# Side-chain replacements in a minibinder against a Kribbella DUF4031 protein

The starting design was a 94-residue minibinder that laid two helices against a DUF4031 domain-containing protein from Kribbella. All structures and binding effects described here, however plausible, are predictions rather than measurements.

Target sequence: MTVYVDDMRRQVRPGSERWSHLFATTTRELDEFAAMLGQARDLIEDEGGVHEHYLISDAERRIALACGAVNLSYPRGVALLLATRRRRVTPAADKENGR

Starting design: MEELFELIDFYFETFLDNLSDVLEEEEFSEGDRFKLLDILFMMFLDIYVEIIENDITEDELEKLWKDFVKKAKKLYKKAKKKAEKRKRKKKRKR

Computed backbone of the complex, before any changes:
């Protein structure tokens, strides 16, 4: 089981809450970990899709890391994870040159 | 590849700065603002994935960015309508 947090930590205005993202290998793992952090299941975004995640606060992010979540850099590390998800969700497309 | 990452980072940050000014003027709640922004963060990541996976040209990147802006404007309008409906119900908080 692998759960990830990114390090986006963006606030919408100075002094507001900083937000990042929680991802996991499967929806079940994500939901179980998010529930441990106190997230309601209906807060999941893009369930079953490529962008499946929860939004997490800095406090939740710190707890997640303490509980073994793996840090991903935003946006590069997250993009690598999502590229893997796209291959599993999207049927293999012809990527040969010579379109 | 690094040049394309730098270019798209610049486009996105410039876009977010402009959007933040708009969202402040429109009096979006913090939750409504961040909900809209999170969708945009995910759309931005899709462009990063395209750069990583498909060895795109600068011209293809420009097309992806134009599509991003078009979709972002539609999402903004939709989010604005939802924010106005919440004001009418008010009472809320939730």
């Amino acid at each position: 089981m692998t759960v990830y947090v990114d390090d986006m930590r963006r606030q919408v205005r100075p002094g507001s809450e900083r937000w990042s993202h929680l991802f996991a290998t499967t929806t079940r793992e994500l939901d179980e970990f998010a529930a441990m952090l106190g997230q309601a299941r209906d807060l999941i975004e893009d369930e079953g899709g490529v962008h499946e995640h929860y939004l997490i606060s800095d406090a939740e992010r710190r707890i997640a890391l303490a509980c073994g979540a793996v840090n991903l850099s935003y946006p590069r590390g997250v993009a690598l994870l999502l590229a893997t998800r796209r291959r599993r969700v999207t049927p293999a497309a012809d990527k040969e040159n010579g379109r | 590849m690094e040049e394309l990452f730098e270019l798209i980072d610049f486009y996105f940050e410039t876009f977010l700065d402009n959007l933040s000014d708009v969202l402040e003027e429109e009096e979006f709640s913090e939750g409504d603002r961040f909900k809209l922004l999170d969708i945009l963060f995910m759309m931005f990541l899709d462009i990063y994935v395209e750069i990583i996976e498909n060895d795109i040209t600068e011209d293809e990147l420009e097309k992806l960015w134009k599509d991003f802006v078009k979709k972002a404007k539609k999402l903004y309008k939709k989010a604005k309508k939802k924010a106005e409906k919440r004001k009418r119900k008010k009472k809320r908080k939730r």

The binder's second helix supplied most of the interface. Its Asp38 and Met42 met a cluster of target histidines, while its Leu45, Tyr48, Val49 and Ile52 followed a target helix. From the first helix, Glu2 and Glu13 formed salt bridges with target Arg76 and Arg10, respectively. Each variant was compared with the working design, the best found up to that point.

## Leu45 to Ile, Glu50 to Asn

With isoleucine in place of Leu45 and asparagine in place of Glu50, predicted binding was essentially unchanged. Isoleucine still lay against target Tyr74 and Val78. Asparagine gave up the salt bridge to target Arg86, suggesting that this pairing mattered little. Neither replacement was kept.

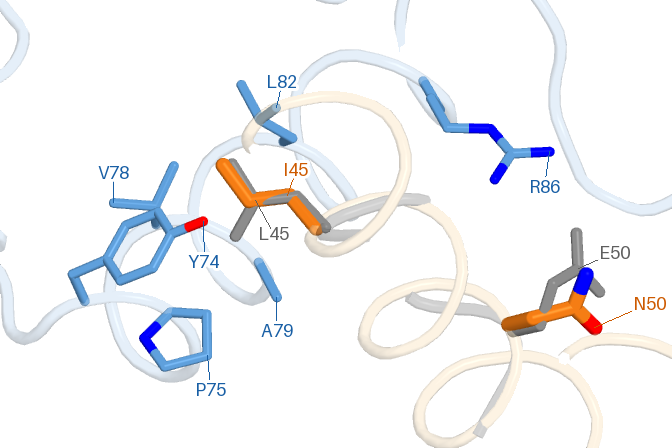
Binder Ile45 and Asn50 (orange) overlay the old side chains (gray) near target Tyr74, Val78 and Arg86 (blue). Each close-up shows one of several predicted models, with close polar atoms joined by dashes; some don't hold up in repeat predictions, and the text doesn't count them.

## Leu37 to Ala, Val49 to Asn

Alanine in place of Leu37 and asparagine in place of Val49 were predicted to weaken binding greatly. Alanine no longer reached target Val12, and asparagine retained target Ala83 but lost Ala79 and Arg86. Stripping nonpolar surface from the second helix probably explained the loss.

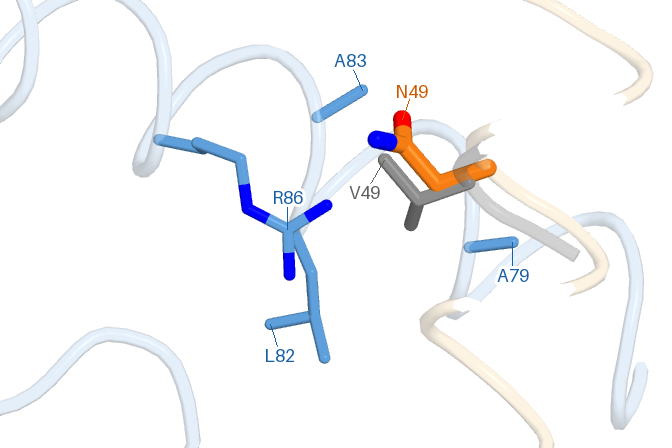
Asparagine in place of Val49, beside target Ala79, Ala83 and Arg86.

## Glu13 to Lys, Met42 to Leu

Lysine in place of Glu13, with leucine in place of Met42, was computed to be unfavorable. The charge reversal removed the salt bridge to target Arg10, and the branched leucine lost methionine's contact with target His21. Either could have been responsible.

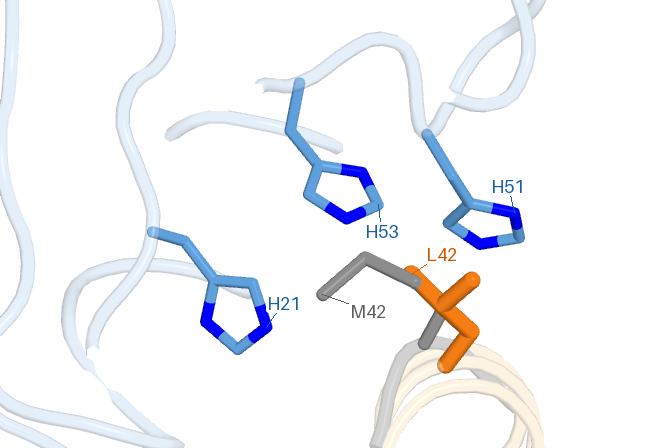
Leucine in place of Met42, near target His21, His51 and His53.

## Leu45 to Asn, Glu53 to Arg

Predicted binding was reduced by asparagine in place of Leu45 and arginine in place of Glu53. Asparagine hydrogen-bonded to the target backbone but lost packing against target Tyr74 and Leu82. Burying an amide strips away its water, a cost that new hydrogen bonds may not repay. Farther along the second helix, arginine forfeited the salt bridge to target Arg87.

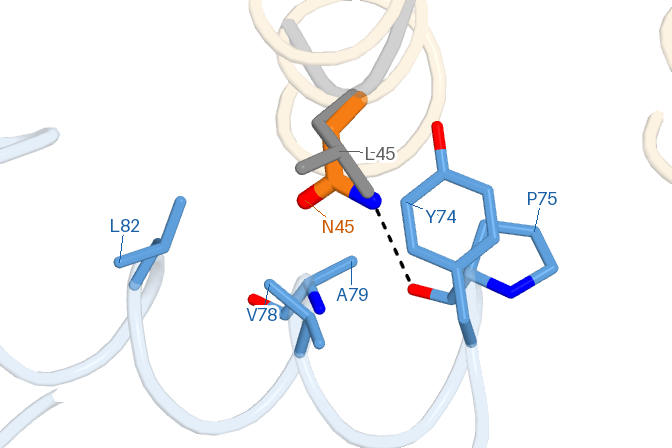
Asparagine in place of Leu45, among target Tyr74, Pro75, Val78 and Ala79.

## Phe5 to Tyr, Arg33 to Glu

Tyrosine in place of Phe5 and glutamate in place of Arg33 left predicted binding about the same, and were not retained. On the first helix, either ring rested on target Arg76. On the second, glutamate turned a like-charge encounter with target Arg13 into a salt bridge, yet no net benefit emerged.

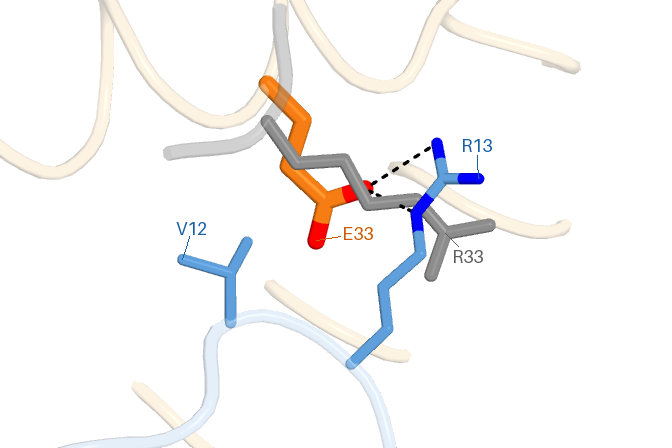
Glutamate in place of Arg33, beside target Val12 and Arg13.

## Leu16 to Trp, Glu53 to Tyr

Tryptophan in place of Leu16 and tyrosine in place of Glu53 were predicted to impair binding. Tryptophan preserved the first helix's contact with target Arg10. Tyrosine leaned on target Arg87 but could not pair with its charge, again hinting that an acid suited this position.

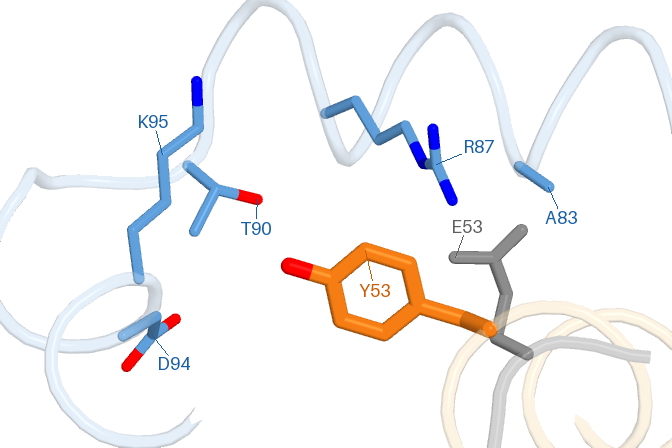
Tyrosine in place of Glu53, near target Ala83 and Arg87.

## Ser20 to Gln, Met42 to Phe

Glutamine in place of Ser20 and phenylalanine in place of Met42 were predicted to strengthen binding. Where serine had only grazed target Val12, the longer glutamine reached from the first helix to hydrogen-bond with its backbone. Phenylalanine kept the histidine contacts and added target Phe23 and Leu82, apparently filling the pocket more fully. Both entered the working design.

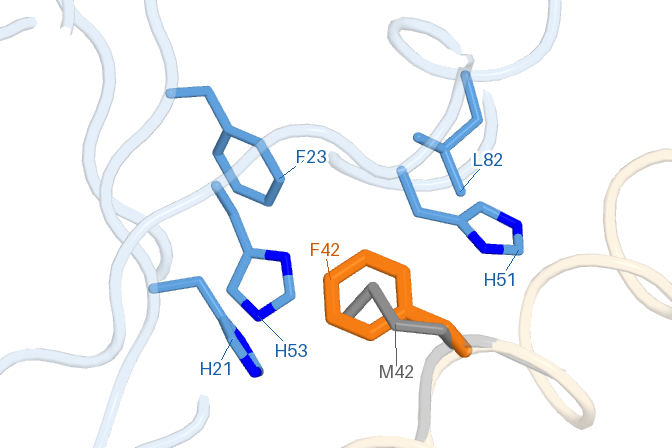
Phenylalanine in place of Met42, among target His21, Phe23, His51, His53 and Leu82.

## Phe12 to Glu, Tyr48 to Asp

The variant with glutamate in place of Phe12 and aspartate in place of Tyr48 was computed to be unfavorable. The new acids paired with target Arg10 and Arg76, but binder Glu13 and Glu2 lost those same partners. Salt bridges were thus exchanged at these arginines, while tyrosine's packing against target Ala79 disappeared.

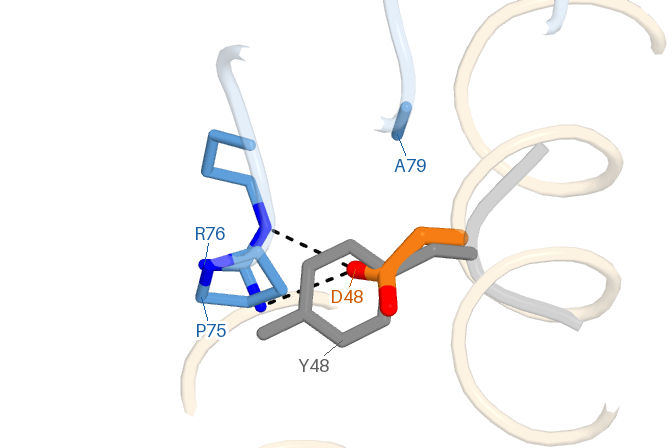
Aspartate in place of Tyr48, beside target Pro75, Arg76 and Ala79.

## Gln20 to Leu, Phe42 to Met

Predicted binding was little changed with leucine in place of Gln20 and methionine in place of Phe42. Methionine lost target Phe23 and Leu82, while leucine traded a hydrogen bond for nonpolar contact with target Val12. Leucine may have compensated, or the ring may have contributed little. The working design kept Gln20 and Phe42.

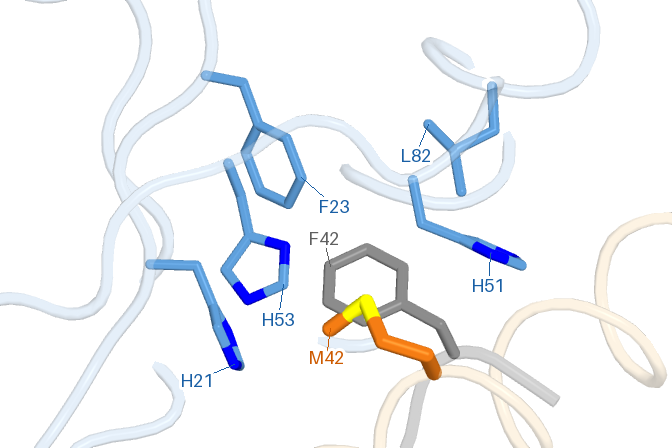
Methionine in place of Phe42, near the target histidines, Phe23 and Leu82.

## Glu13 to Ile, Asp38 to Asn

Isoleucine in place of Glu13 and asparagine in place of Asp38 were predicted to weaken binding. Asparagine preserved the hydrogen bonds to target His21 and His53, whereas isoleucine abandoned target Arg10. That lost salt bridge was a plausible cause, although binder Lys35 also parted from target Glu45, and aspartate's charge may have mattered.

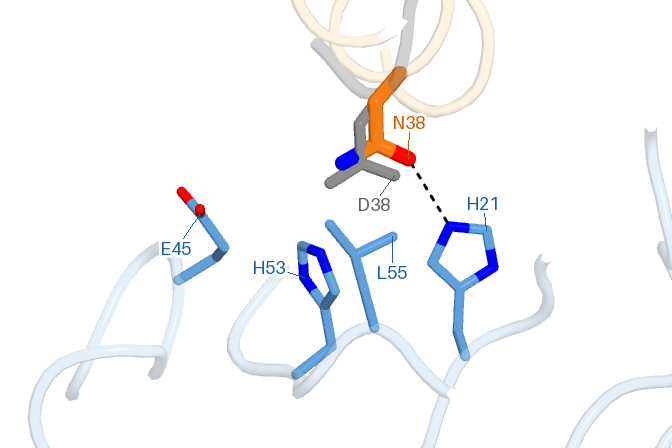
Asparagine in place of Asp38, near target His21, Glu45, His53 and Leu55.

## Asp9 to Ser, Gln20 to Tyr

Serine in place of Asp9 and tyrosine in place of Gln20, both on the first helix, were computed to be roughly neutral and were set aside. Asp9 had merely brushed target Pro75. Tyrosine moved the backbone hydrogen bond from target Val12 to Gln11, perhaps an even trade.

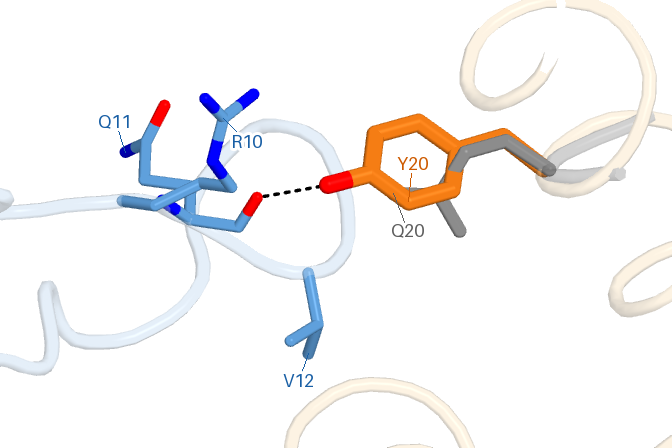
Tyrosine in place of Gln20, beside target Arg10, Gln11 and Val12.

## Glu13 to Asp, Asp38 to Tyr

With aspartate in place of Glu13 and tyrosine in place of Asp38, predicted binding was sharply reduced. Neither new side chain held a stable contact. The shorter acid apparently fell short of target Arg10, and tyrosine, probably too bulky for its site, lost the hydrogen bonds to target His21 and His53.

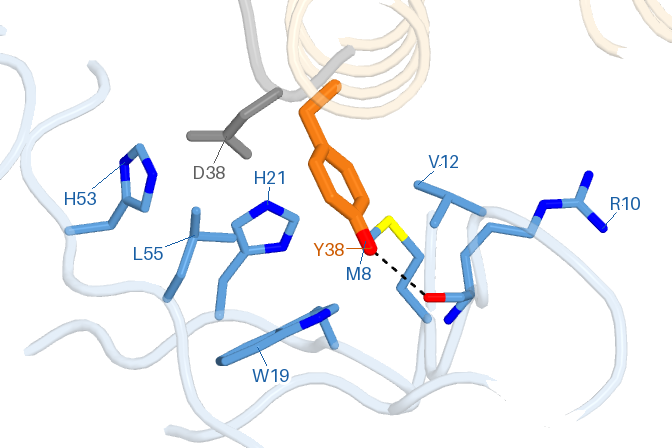
Tyrosine in place of Asp38, near target Trp19, His21, His53 and Leu55.

## Arg33 to Ser, Phe34 to Ile

Serine in place of Arg33 and isoleucine in place of Phe34, early in the second helix, were predicted to improve binding. Serine removed a positive charge near target Arg13, and isoleucine maintained contact with target Val12, Trp19 and Leu55. Binder Gln20, Phe28 and Glu30 gained hydrogen bonds, though Glu30 and Lys35 lost salt bridges. The smaller side chains may have let this region settle closer; charge relief alone seemed insufficient, given the earlier Glu33 variant. Both were carried forward.

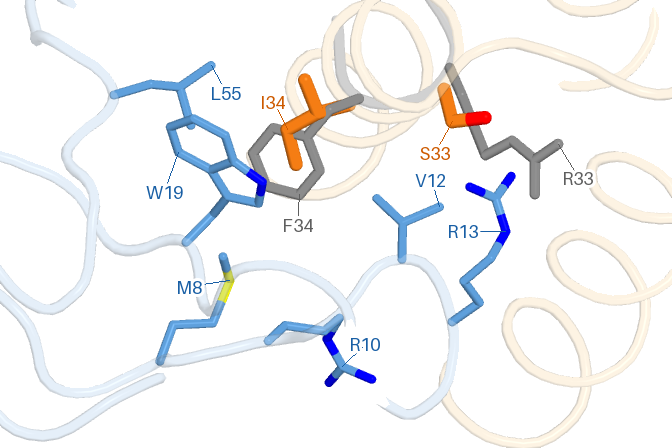
Serine and isoleucine in place of Arg33 and Phe34, near target Val12, Arg13, Trp19 and Leu55.

## Tyr11 to Met, Tyr48 to Asp

Methionine in place of Tyr11 and aspartate in place of Tyr48 left predicted binding essentially unchanged, so the working design stood. Binder position 11 made no lasting contact either way, and aspartate only skimmed target Pro75 and Ala79. Tyr48 therefore looked dispensable, pointing to Glu12 as the likelier liability in the earlier Asp48 variant.

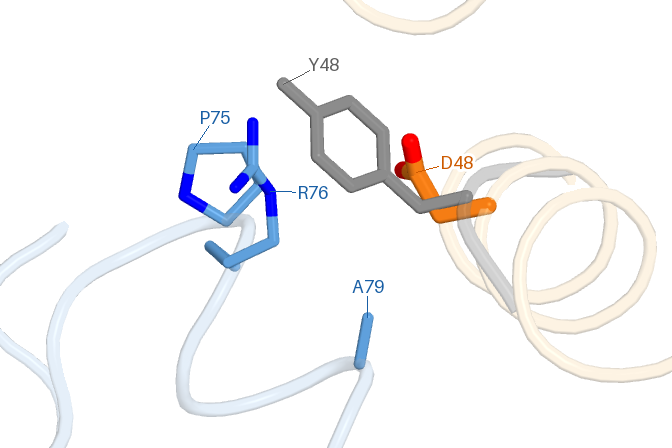
Aspartate in place of Tyr48, near target Pro75, Arg76 and Ala79.

## Glu13 to Ala, Leu45 to Tyr

Alanine in place of Glu13, together with tyrosine in place of Leu45, was predicted to impair binding. The salt bridge to target Arg10 vanished again. Tyrosine touched the same target residues as leucine, so the contacts chiefly implicated alanine, although crowding by the ring remained possible.

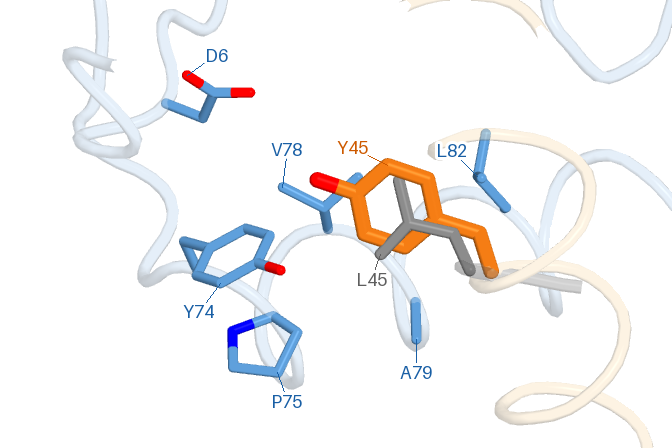
Tyrosine in place of Leu45, among target Tyr74, Pro75, Val78 and Leu82.

## Glu50 to Asp, Ile52 to Leu

Aspartate in place of Glu50 and leucine in place of Ile52 were computed to make little difference. These conservative second-helix replacements preserved the salt bridge to target Arg86 and the packing against target Ala79 and Leu80. Neither was adopted.

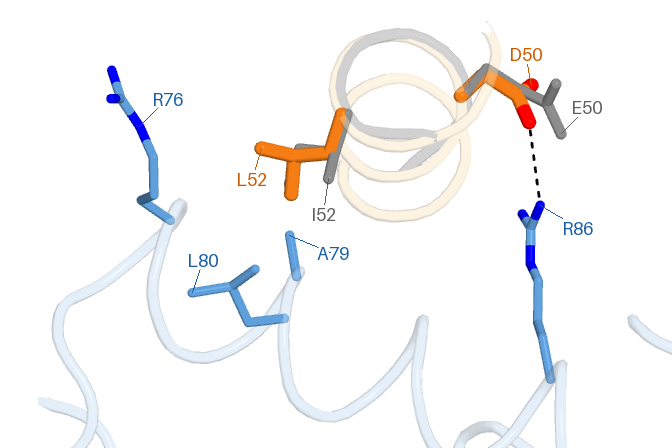
Aspartate and leucine in place of Glu50 and Ile52, beside target Ala79, Leu80 and Arg86.

## The final design

The best design carried Gln20, Ser33, Ile34 and Phe42. Its predicted binding was greatly improved over the start, and its interface was modelled with confidence.

Final sequence: MEELFELIDFYFETFLDNLQDVLEEEEFSEGDSIKLLDILFFMFLDIYVEIIENDITEDELEKLWKDFVKKAKKLYKKAKKKAEKRKRKKKRKR

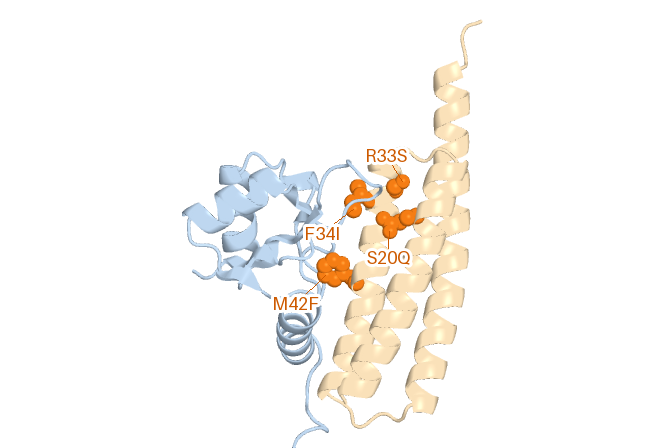
The final complex, with the target pale blue, the binder pale orange and the replaced side chains as orange spheres.

## What this target wants from a binder

The predictions favored a nonpolar face on the binder's second helix: Ile34 against target Val12, Trp19 and Leu55, Phe42 in the histidine-lined pocket, and Leu45 and Val49 along the target helix. Ile45 was tolerated, as was Met42 alongside Leu20.

Around that face, they favored a compact hydrogen-bonding residue at binder position 38, glutamates at 13 and 53 to reach target Arg10 and Arg87, a small serine at 33, and a side chain at 20 long enough to meet the target loop. Binder positions 48 and 50 were more forgiving.

The predictions argued against polar amides at binder positions 45 and 49, a bulky ring at 38, loss of Glu13 or Glu53, and extra acids competing for arginines already paired. Because replacements always came in pairs, each single-position preference remains an inference.